The target is an EndoU domain-containing protein from Gammaproteobacteria.

Target sequence: MDPWGLFGCGPQAKQHILYGDSTGGGHMHPGMPGKTTFPVSWDAKKIISEVDDILNSPSTTWFAQKGNGGAFTKSGDVATWGAWEIRDGVQIRVVYQPGIGRVVTAFPDSGPIPTLSRAK

Starting nanobody, numbered sequentially along the chain: QVQLVESGGGLVQAGGSLRLSCAASGRTSSIDLAGWFRQAQGKEREFVATIDGSDDGTYYTNSVKGRFTISRDDATNTVYLQMNSLKPEDTAIYYCAALVIRYFGGGLYATLRYYWGQGTQVTVSS

Backbone model:
């Protein structure tokens, strides 16, 4: 575990993930319109602890989403990485910017995990 | 695999300067990003500055822009944070961090690993 909170949700990420803001989000039940929601039994503390656990697990598999697989894009923008991990039966997508240590968002995503789509 | 040791902290009066150093050892060629984070008493850790290992791109949190400069000396595997025009609100424990990205699966996937120093105290008296 990282006791310093670098792999953890800050106040803006918590607001975004749980309640939403002008850029989107709002995934804690009952959720913002059109957003996937975490189970009703998951309170704010549970949601954030599961997201932080994904961030702090050394075995978490990340995929570059914006950029070529570094901390910054070639144009100098902060790169974005995604992870898909199952916690207590919920597949959670986490979006992270390692160049500045920022959690962008996290939400339940029931789509196929990219690694599981590869047979053989 | 990477060890980080900070130095250069101390007590300084407002308006003063300090230079923090972070010496890296171990598998330092694998470091993709180095940076500084800080944690004031009773507050959450916050991002201060980072420097990209591949092209020396630098990024700063807004409250330190124009006052702090991050730099790297590849010959000594050392990252510096030059802190000028210090203010009492800069008082914190400053931590050096290194990010290592390890690719697998033919480059489709990666693991992210951060390594941390022990921290160095910076105290700015008014």
């Amino acid at each position: 575990m990282d006791p310093w909170g670098l792999f953890g949700c800050g106040p803006q990420a918590k607001q975004h993930i749980l309640y939403g803001d002008s850029t989107g989000g709002g995934h804690m039940h009952p959720g913002m319109p059109g957003k996937t929601t975490f189970p009703v039994s998951w309170d704010a503390k549970k949601i954030i602890s599961e997201v932080d656990d994904i961030l702090n697990s050394p075995s978490t598999t990340w995929f570059a989403q914006k950029g070529n697989g570094g901390a910054f894009t070639k144009s100098g923008d902060v790169a974005t990485w995604g992870a898909w991990e199952i916690r207590d039966g919920v597949q959670i997508r986490v979006v992270y910017q390692p160049g500045i240590g920022r959690v962008v968002t996290a939400f339940p995503d029931s789509g196929p995990i990219p690694t599981l789509s590869r047979a053989k | 695999q990477v060890q980080l040791v900070e130095s250069g902290g101390g007590l300084v009066q407002a308006g003063g300067s300090l230079r923090l150093s972070c010496a890296a050892s171990g598998r330092t060629s694998s470091i993709d990003l180095a940076g500084w984070f800080r944690q004031a008493q009773g507050k959450e850790r916050e991002f201060v500055a980072t420097i990209d290992g591949s092209d020396d791109g630098t990024y700063y949190t807004n409250s330190v822009k124009g006052r702090f400069t991050i730099s790297r000396d590849d010959a000594t595997n050392t990252v510096y944070l030059q802190m000028n025009s210090l203010k009492p609100e800069d008082t914190a424990i400053y931590y050096c961090a290194a990010l290592v990205i390890r690719y697998f699966g033919g480059g489709l996937y990666a693991t992210l690993r951060y390594y941390w120093g022990q921290g160095t105290q910076v105290t700015v008296s008014s």

All structures and binding outcomes below are computed predictions, not measurements.

## Design 1: I101R and Y103V

Introducing I101R and Y103V into CDR3 gives a large predicted decline in binding from the starting design, which remains the reference. Originally, I101 packs against target G70 and W81, while Y103 touches W81 and hydrogen-bonds to the G69 backbone. Arginine adds charge and valine cannot form that bond, but no reliable pose emerges to test either explanation.

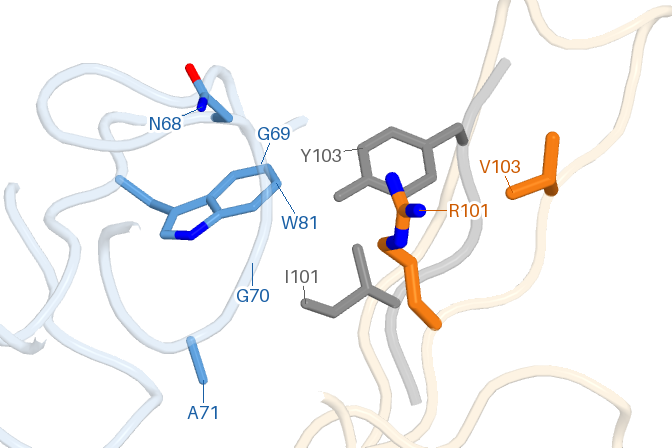
I101R and Y103V laid onto the earlier pose near target G69, G70 and W81, with old side chains gray, new ones orange and target residues blue. These views use one predicted model apiece and draw its polar contacts as dashes; only those that persist from model to model count as bonds in the text.

## Design 2: Y59H and Y103N

With Y59H and Y103N in place, the target is predicted to be engaged better, and this design becomes the reference. H59 (CDR2) and N103 give up some packing but keep their hydrogen bonds to the target backbone at G76 and G69, respectively. Binder L108 gains a backbone hydrogen bond with target A64. A small polar residue appears sufficient beside G69.

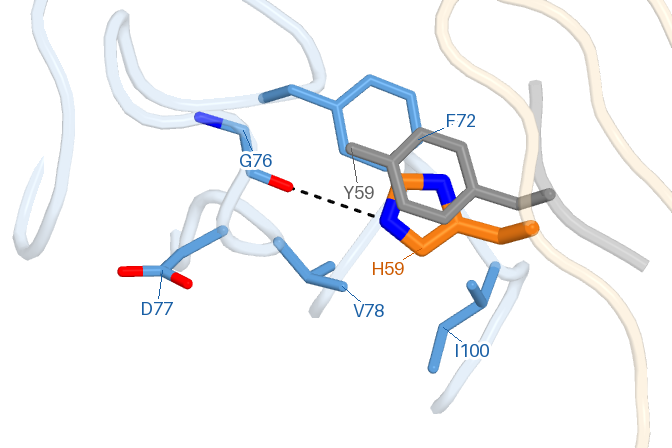
Y59H near target F72 and G76.

## Design 3: L33I and L112H

The design with L33I and L112H probably binds far more loosely than the reference. In CDR1, I33 loses contact with target G99. In CDR3, H112 trades target P98 for W81 and a hydrogen bond to Y96. A polar ring may suit this hydrophobic patch poorly.

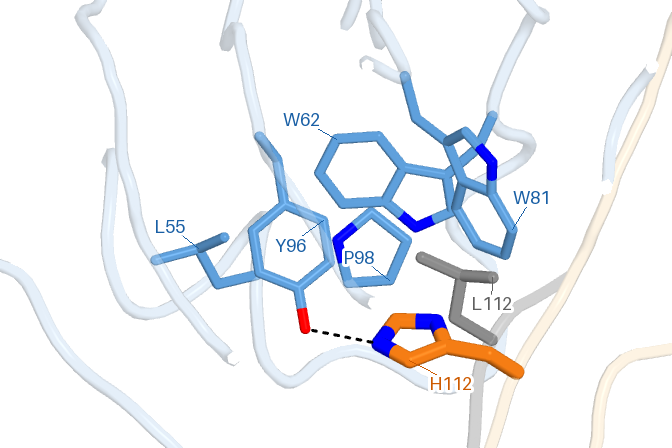
L112H among target W62, W81, Y96 and P98.

## Design 4: I101Y and L112Y

Judged against the reference, I101Y and L112Y greatly diminish predicted binding. The original aliphatic residues pack against target G70 and A71, and against W62, Y96 and P98, respectively. The tyrosines may be too bulky, although no dependable pose is obtained.

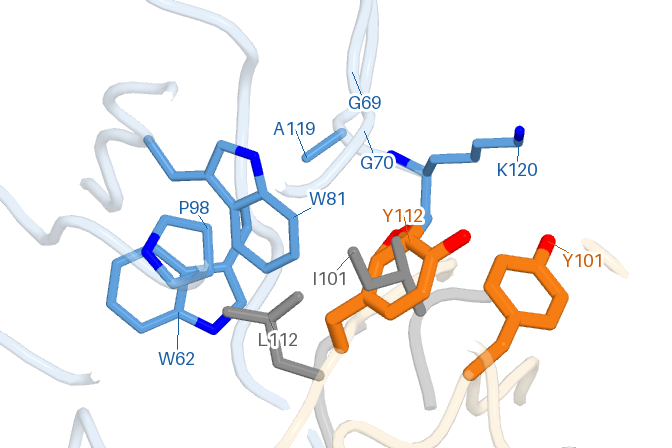
I101Y and L112Y near target W62, G70, W81 and P98.

## Design 5: H59Y and Y114V

Carrying H59Y and Y114V, the binder forms a weaker predicted interaction than the reference. Y59 packs more widely but lacks the hydrogen bond to target G76. In CDR3, V114 still touches target F7 but loses both packing and hydrogen bonding with Y96, as expected of a short, nonpolar side chain.

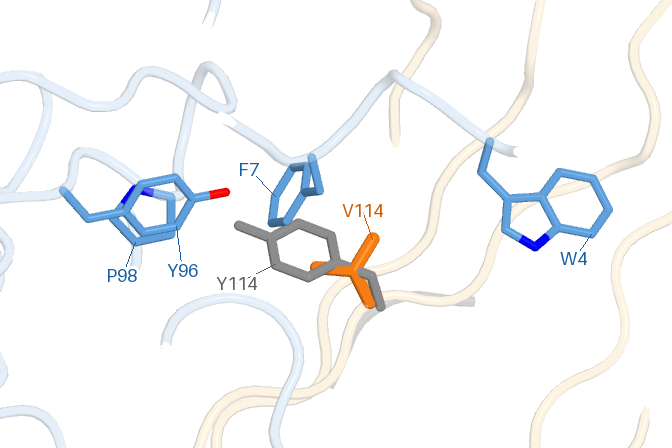
Y114V near target F7 and Y96.

## Design 6: L33Q and F104Y

The model output for L33Q and F104Y is impaired binding. Polar Q33 retains target F72 but loses A71 and G99, and Y104 (CDR3) no longer rests on target T61. Binder L112 and Y114 also lose interactions with target Y96, so the cost may be spread across the interface.

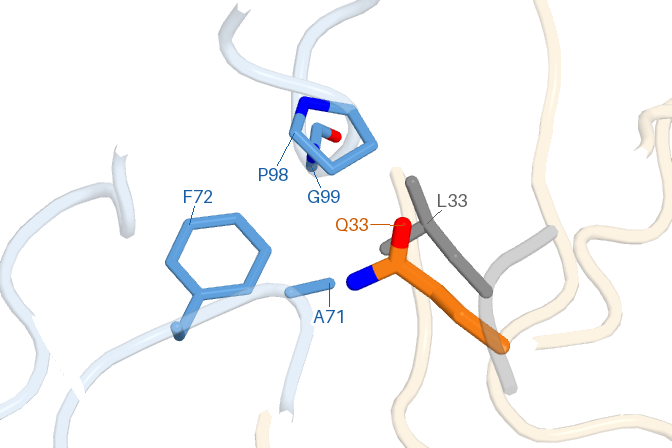
L33Q near target A71, F72 and G99.

## Design 7: L33Y and Y109I

Introducing L33Y and Y109I improves predicted binding, and both are carried into the new reference. Y33 gives up target G99 but keeps A71 and F72 and adds a hydrogen bond to the A71 backbone. In CDR3, I109 keeps target F63 and releases T61, while neighbouring L108 gains packing on target A64 and N68. These gains apparently outweigh losses that include the bond from binder Y114 to target Y96.

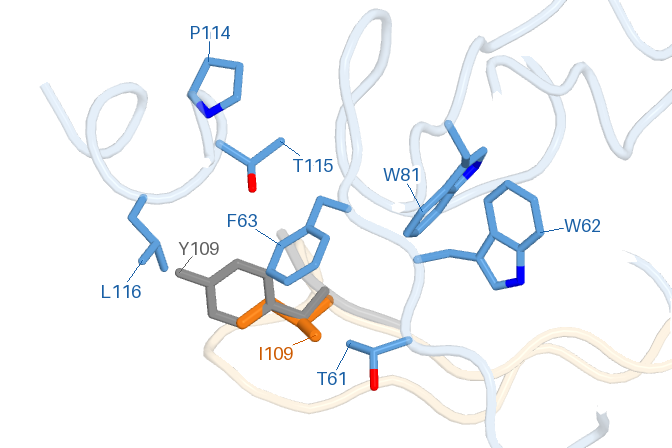
Y109I near target T61 and F63.

## Design 8: Y33L and G107K

With Y33L and G107K in place, predicted engagement is worse than for the reference. L33 recovers target G99 but forfeits the hydrogen bond to A71, and binder T50 loses target F72. Position 107 (CDR3) only grazes the target as either residue, which suggests, without proving, that the cost lies at position 33.

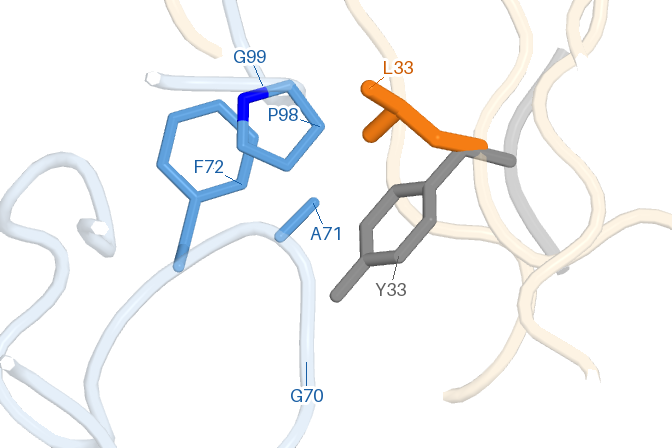
Y33L near target A71, F72 and G99.

## Design 9: L99F and N103Y

Binding with L99F and N103Y is probably far looser than for the reference. F99 (CDR3) still packs against target P98, and Y103 keeps the hydrogen bond to target G69. However, binder Y33 loses target F72 and binder I101 loses target G70, so the larger rings may displace their neighbours.

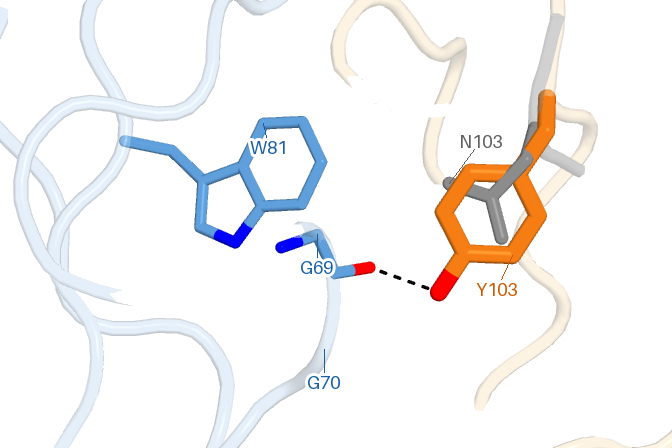
N103Y near target G69, G70 and W81.

## Design 10: H59Y and Y114H

Relative to the reference, H59Y and Y114H confer improved predicted binding, and this design replaces it. Y59 adds packing on target G76. Where Y114 bonded to the target P98 backbone, H114 packs against F7 and Y96 and hydrogen-bonds to Y96. Binder L112 also regains target Y96. Because H59Y appears in design 5 too, the compact polar ring at 114 is the likelier contributor, although the backgrounds differ.

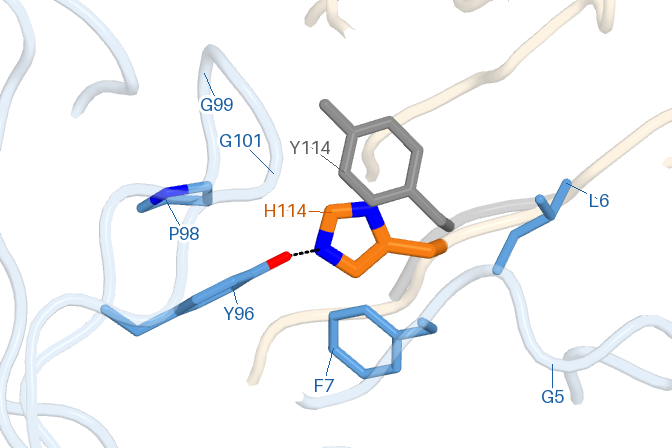
Y114H near target F7, Y96 and P98.

## Design 11: Y33I and H114L

Carrying Y33I and H114L, the binder has a much weaker modelled interaction than the reference. Neither new side chain can hydrogen-bond, and the bonds to target A71 and Y96 disappear. Framework R45 of the binder also loses its bonds to the target backbone at L6 and G101. Hydrophobic packing seems a poor replacement for these polar contacts.

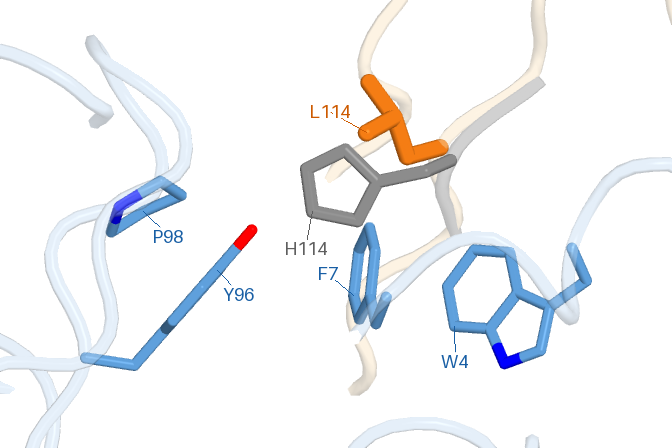
H114L near target F7 and Y96.

## Design 12: Y33F and L112F

For Y33F and L112F, the model returns impaired binding. Lacking the hydroxyl, F33 loses the hydrogen bond to target A71 and moves from F72 toward P98 and G99. F112 keeps leucine's partners and adds target W81, but that extra contact does not bring a net gain.

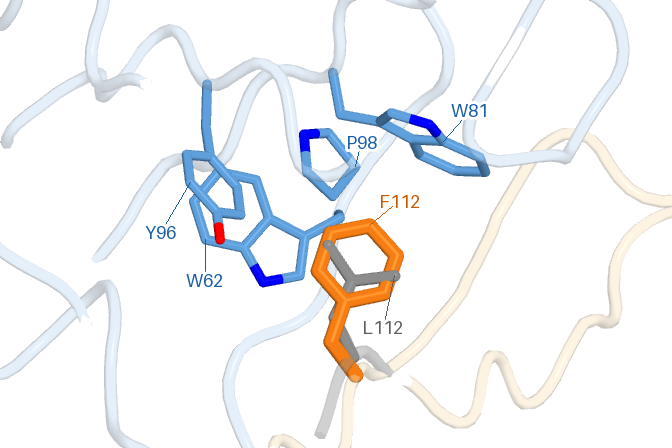
L112F among target W62, W81, Y96 and P98.

## Design 13: T50L and L112M

Introducing T50L and L112M produces essentially no shift in predicted binding, and the reference is retained. L50 (CDR2) keeps target F72 and adds G99. M112 keeps target W62 and P98, exchanging Y96 for W81. Flexible, nonpolar methionine plausibly stands in for leucine, though the two substitutions could offset each other.

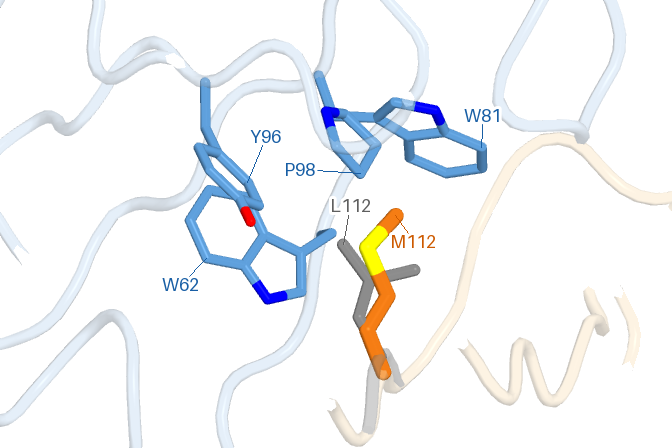
L112M among target W62, W81, Y96 and P98.

## Design 14: L99W and R113W

With L99W and R113W in CDR3, the target is predicted to be engaged far less well. In the reference, L99 packs against target P98 and R113 against target P58. The variant has no trustworthy pose, but crowding at position 99 would be consistent with design 9.

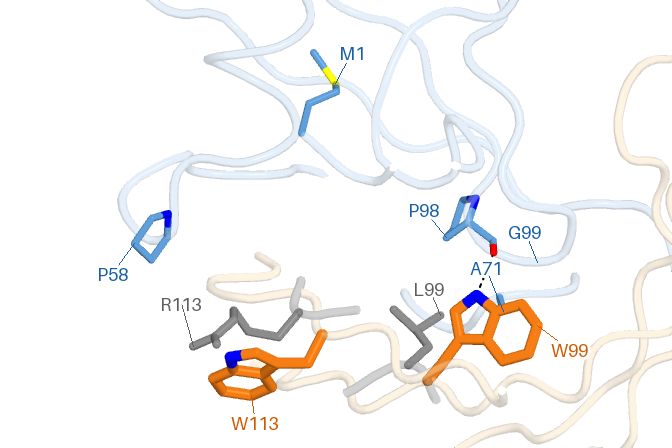
L99W and R113W near target P58 and P98.

## Design 15: Y33I and I109L

The pairing of Y33I and I109L probably loosens binding relative to the reference. I33 again lacks the hydrogen bond to target A71, and binder T50 again loses target F72. L109 keeps target F63 and adds L116, so position 33 is the more apparent cause.

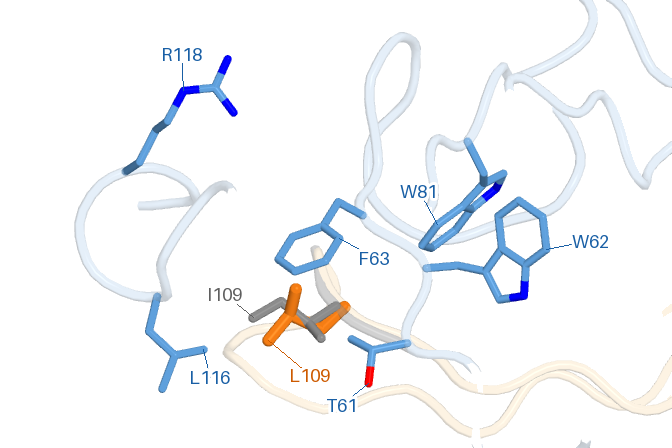
I109L near target F63 and L116.

## Design 16: T111E and R113N

Judged against the reference, T111E and R113N sharply diminish predicted binding. These CDR3 positions lose a marginal contact with target P58 and T60 and the packing on P58, respectively. The pose shifts, and binder L108 loses its backbone bond with target A64. The more negative charge may disturb the loop.

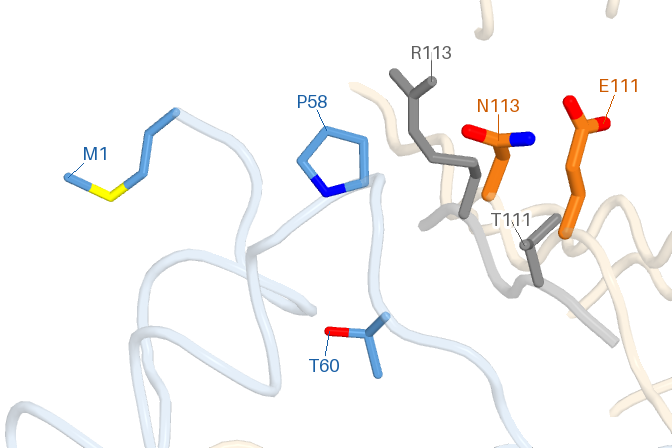
T111E and R113N near target P58 and T60.

## Design 17: Y59R and I109Y

Carrying Y59R and I109Y, the binder is predicted to interact more weakly than the reference. R59 keeps target F72 but loses G76. Y109 reaches beyond target F63 to L116 and S117, while binder L108 loses its packing on target A64. Together with design 7, this hints that a ring at 109 hinders its neighbour.

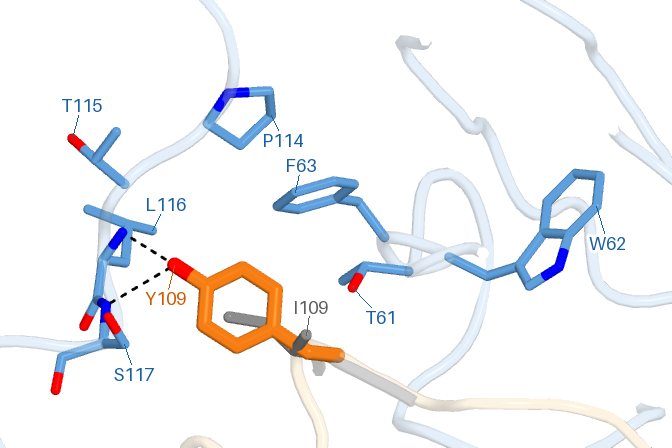
I109Y near target F63, L116 and S117.

## Design 18: F104N and L112P

The model output for F104N and L112P is severely impaired binding. Position 104 is peripheral before and after, whereas P112 loses target Y96 and P98. The pose shifts and the backbone bond between binder L108 and target A64 breaks, possibly because proline constrains CDR3.

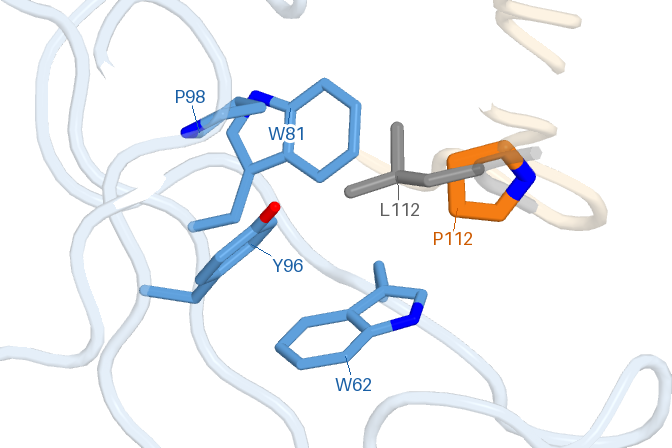
L112P near target W62, W81, Y96 and P98.

## Final design and target preferences

Design 10 is the best overall, with a confidently modelled interface and far better predicted binding than the start. It carries L33Y, Y103N, Y109I and Y114H, with position 59 restored to tyrosine.

Final sequence: QVQLVESGGGLVQAGGSLRLSCAASGRTSSIDYAGWFRQAQGKEREFVATIDGSDDGTYYTNSVKGRFTISRDDATNTVYLQMNSLKPEDTAIYYCAALVIRNFGGGLIATLRHYWGQGTQVTVSS

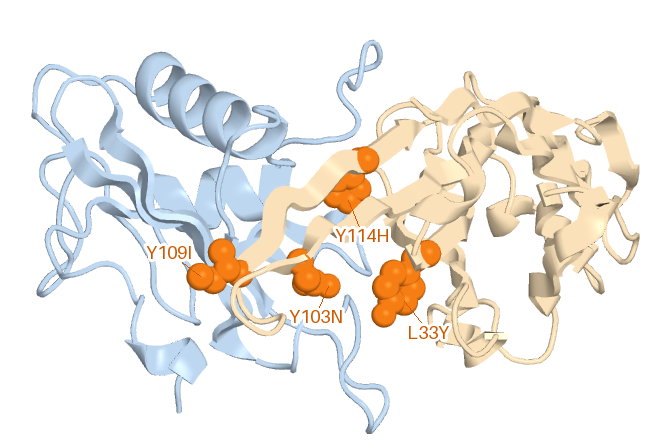
The final complex, with the target pale blue, the binder pale orange and side chains that differ from the start as orange spheres.

Substitutions were tested only in pairs, so individual preferences are inferences. The predictions favor a CDR3 that pairs backbone to backbone with the target strand, through binder L108 and A110 to target A64 and W62. Around this, they favor moderately sized aliphatic residues: L99 on target P98, I101 on G70, I109 on F63, and leucine or perhaps methionine at 112 against W62 and P98.

They also favor three side-chain hydrogen bonds, from binder Y33 to the target A71 backbone, N103 to the G69 backbone and H114 to Y96. Binder T50 and Y59 cover target F72, while framework F37, R45, F47, Y95 and W116 hold the target's N-terminal segment and its I100 and G101.

The predictions argue against aromatic residues at binder position 99, arginine or tyrosine at 101, rings including proline at 112, aliphatic residues at 114, and replacing Y33 or R113. Additional contacts alone are no guide, particularly when they come at the expense of the backbone pairing or these hydrogen bonds.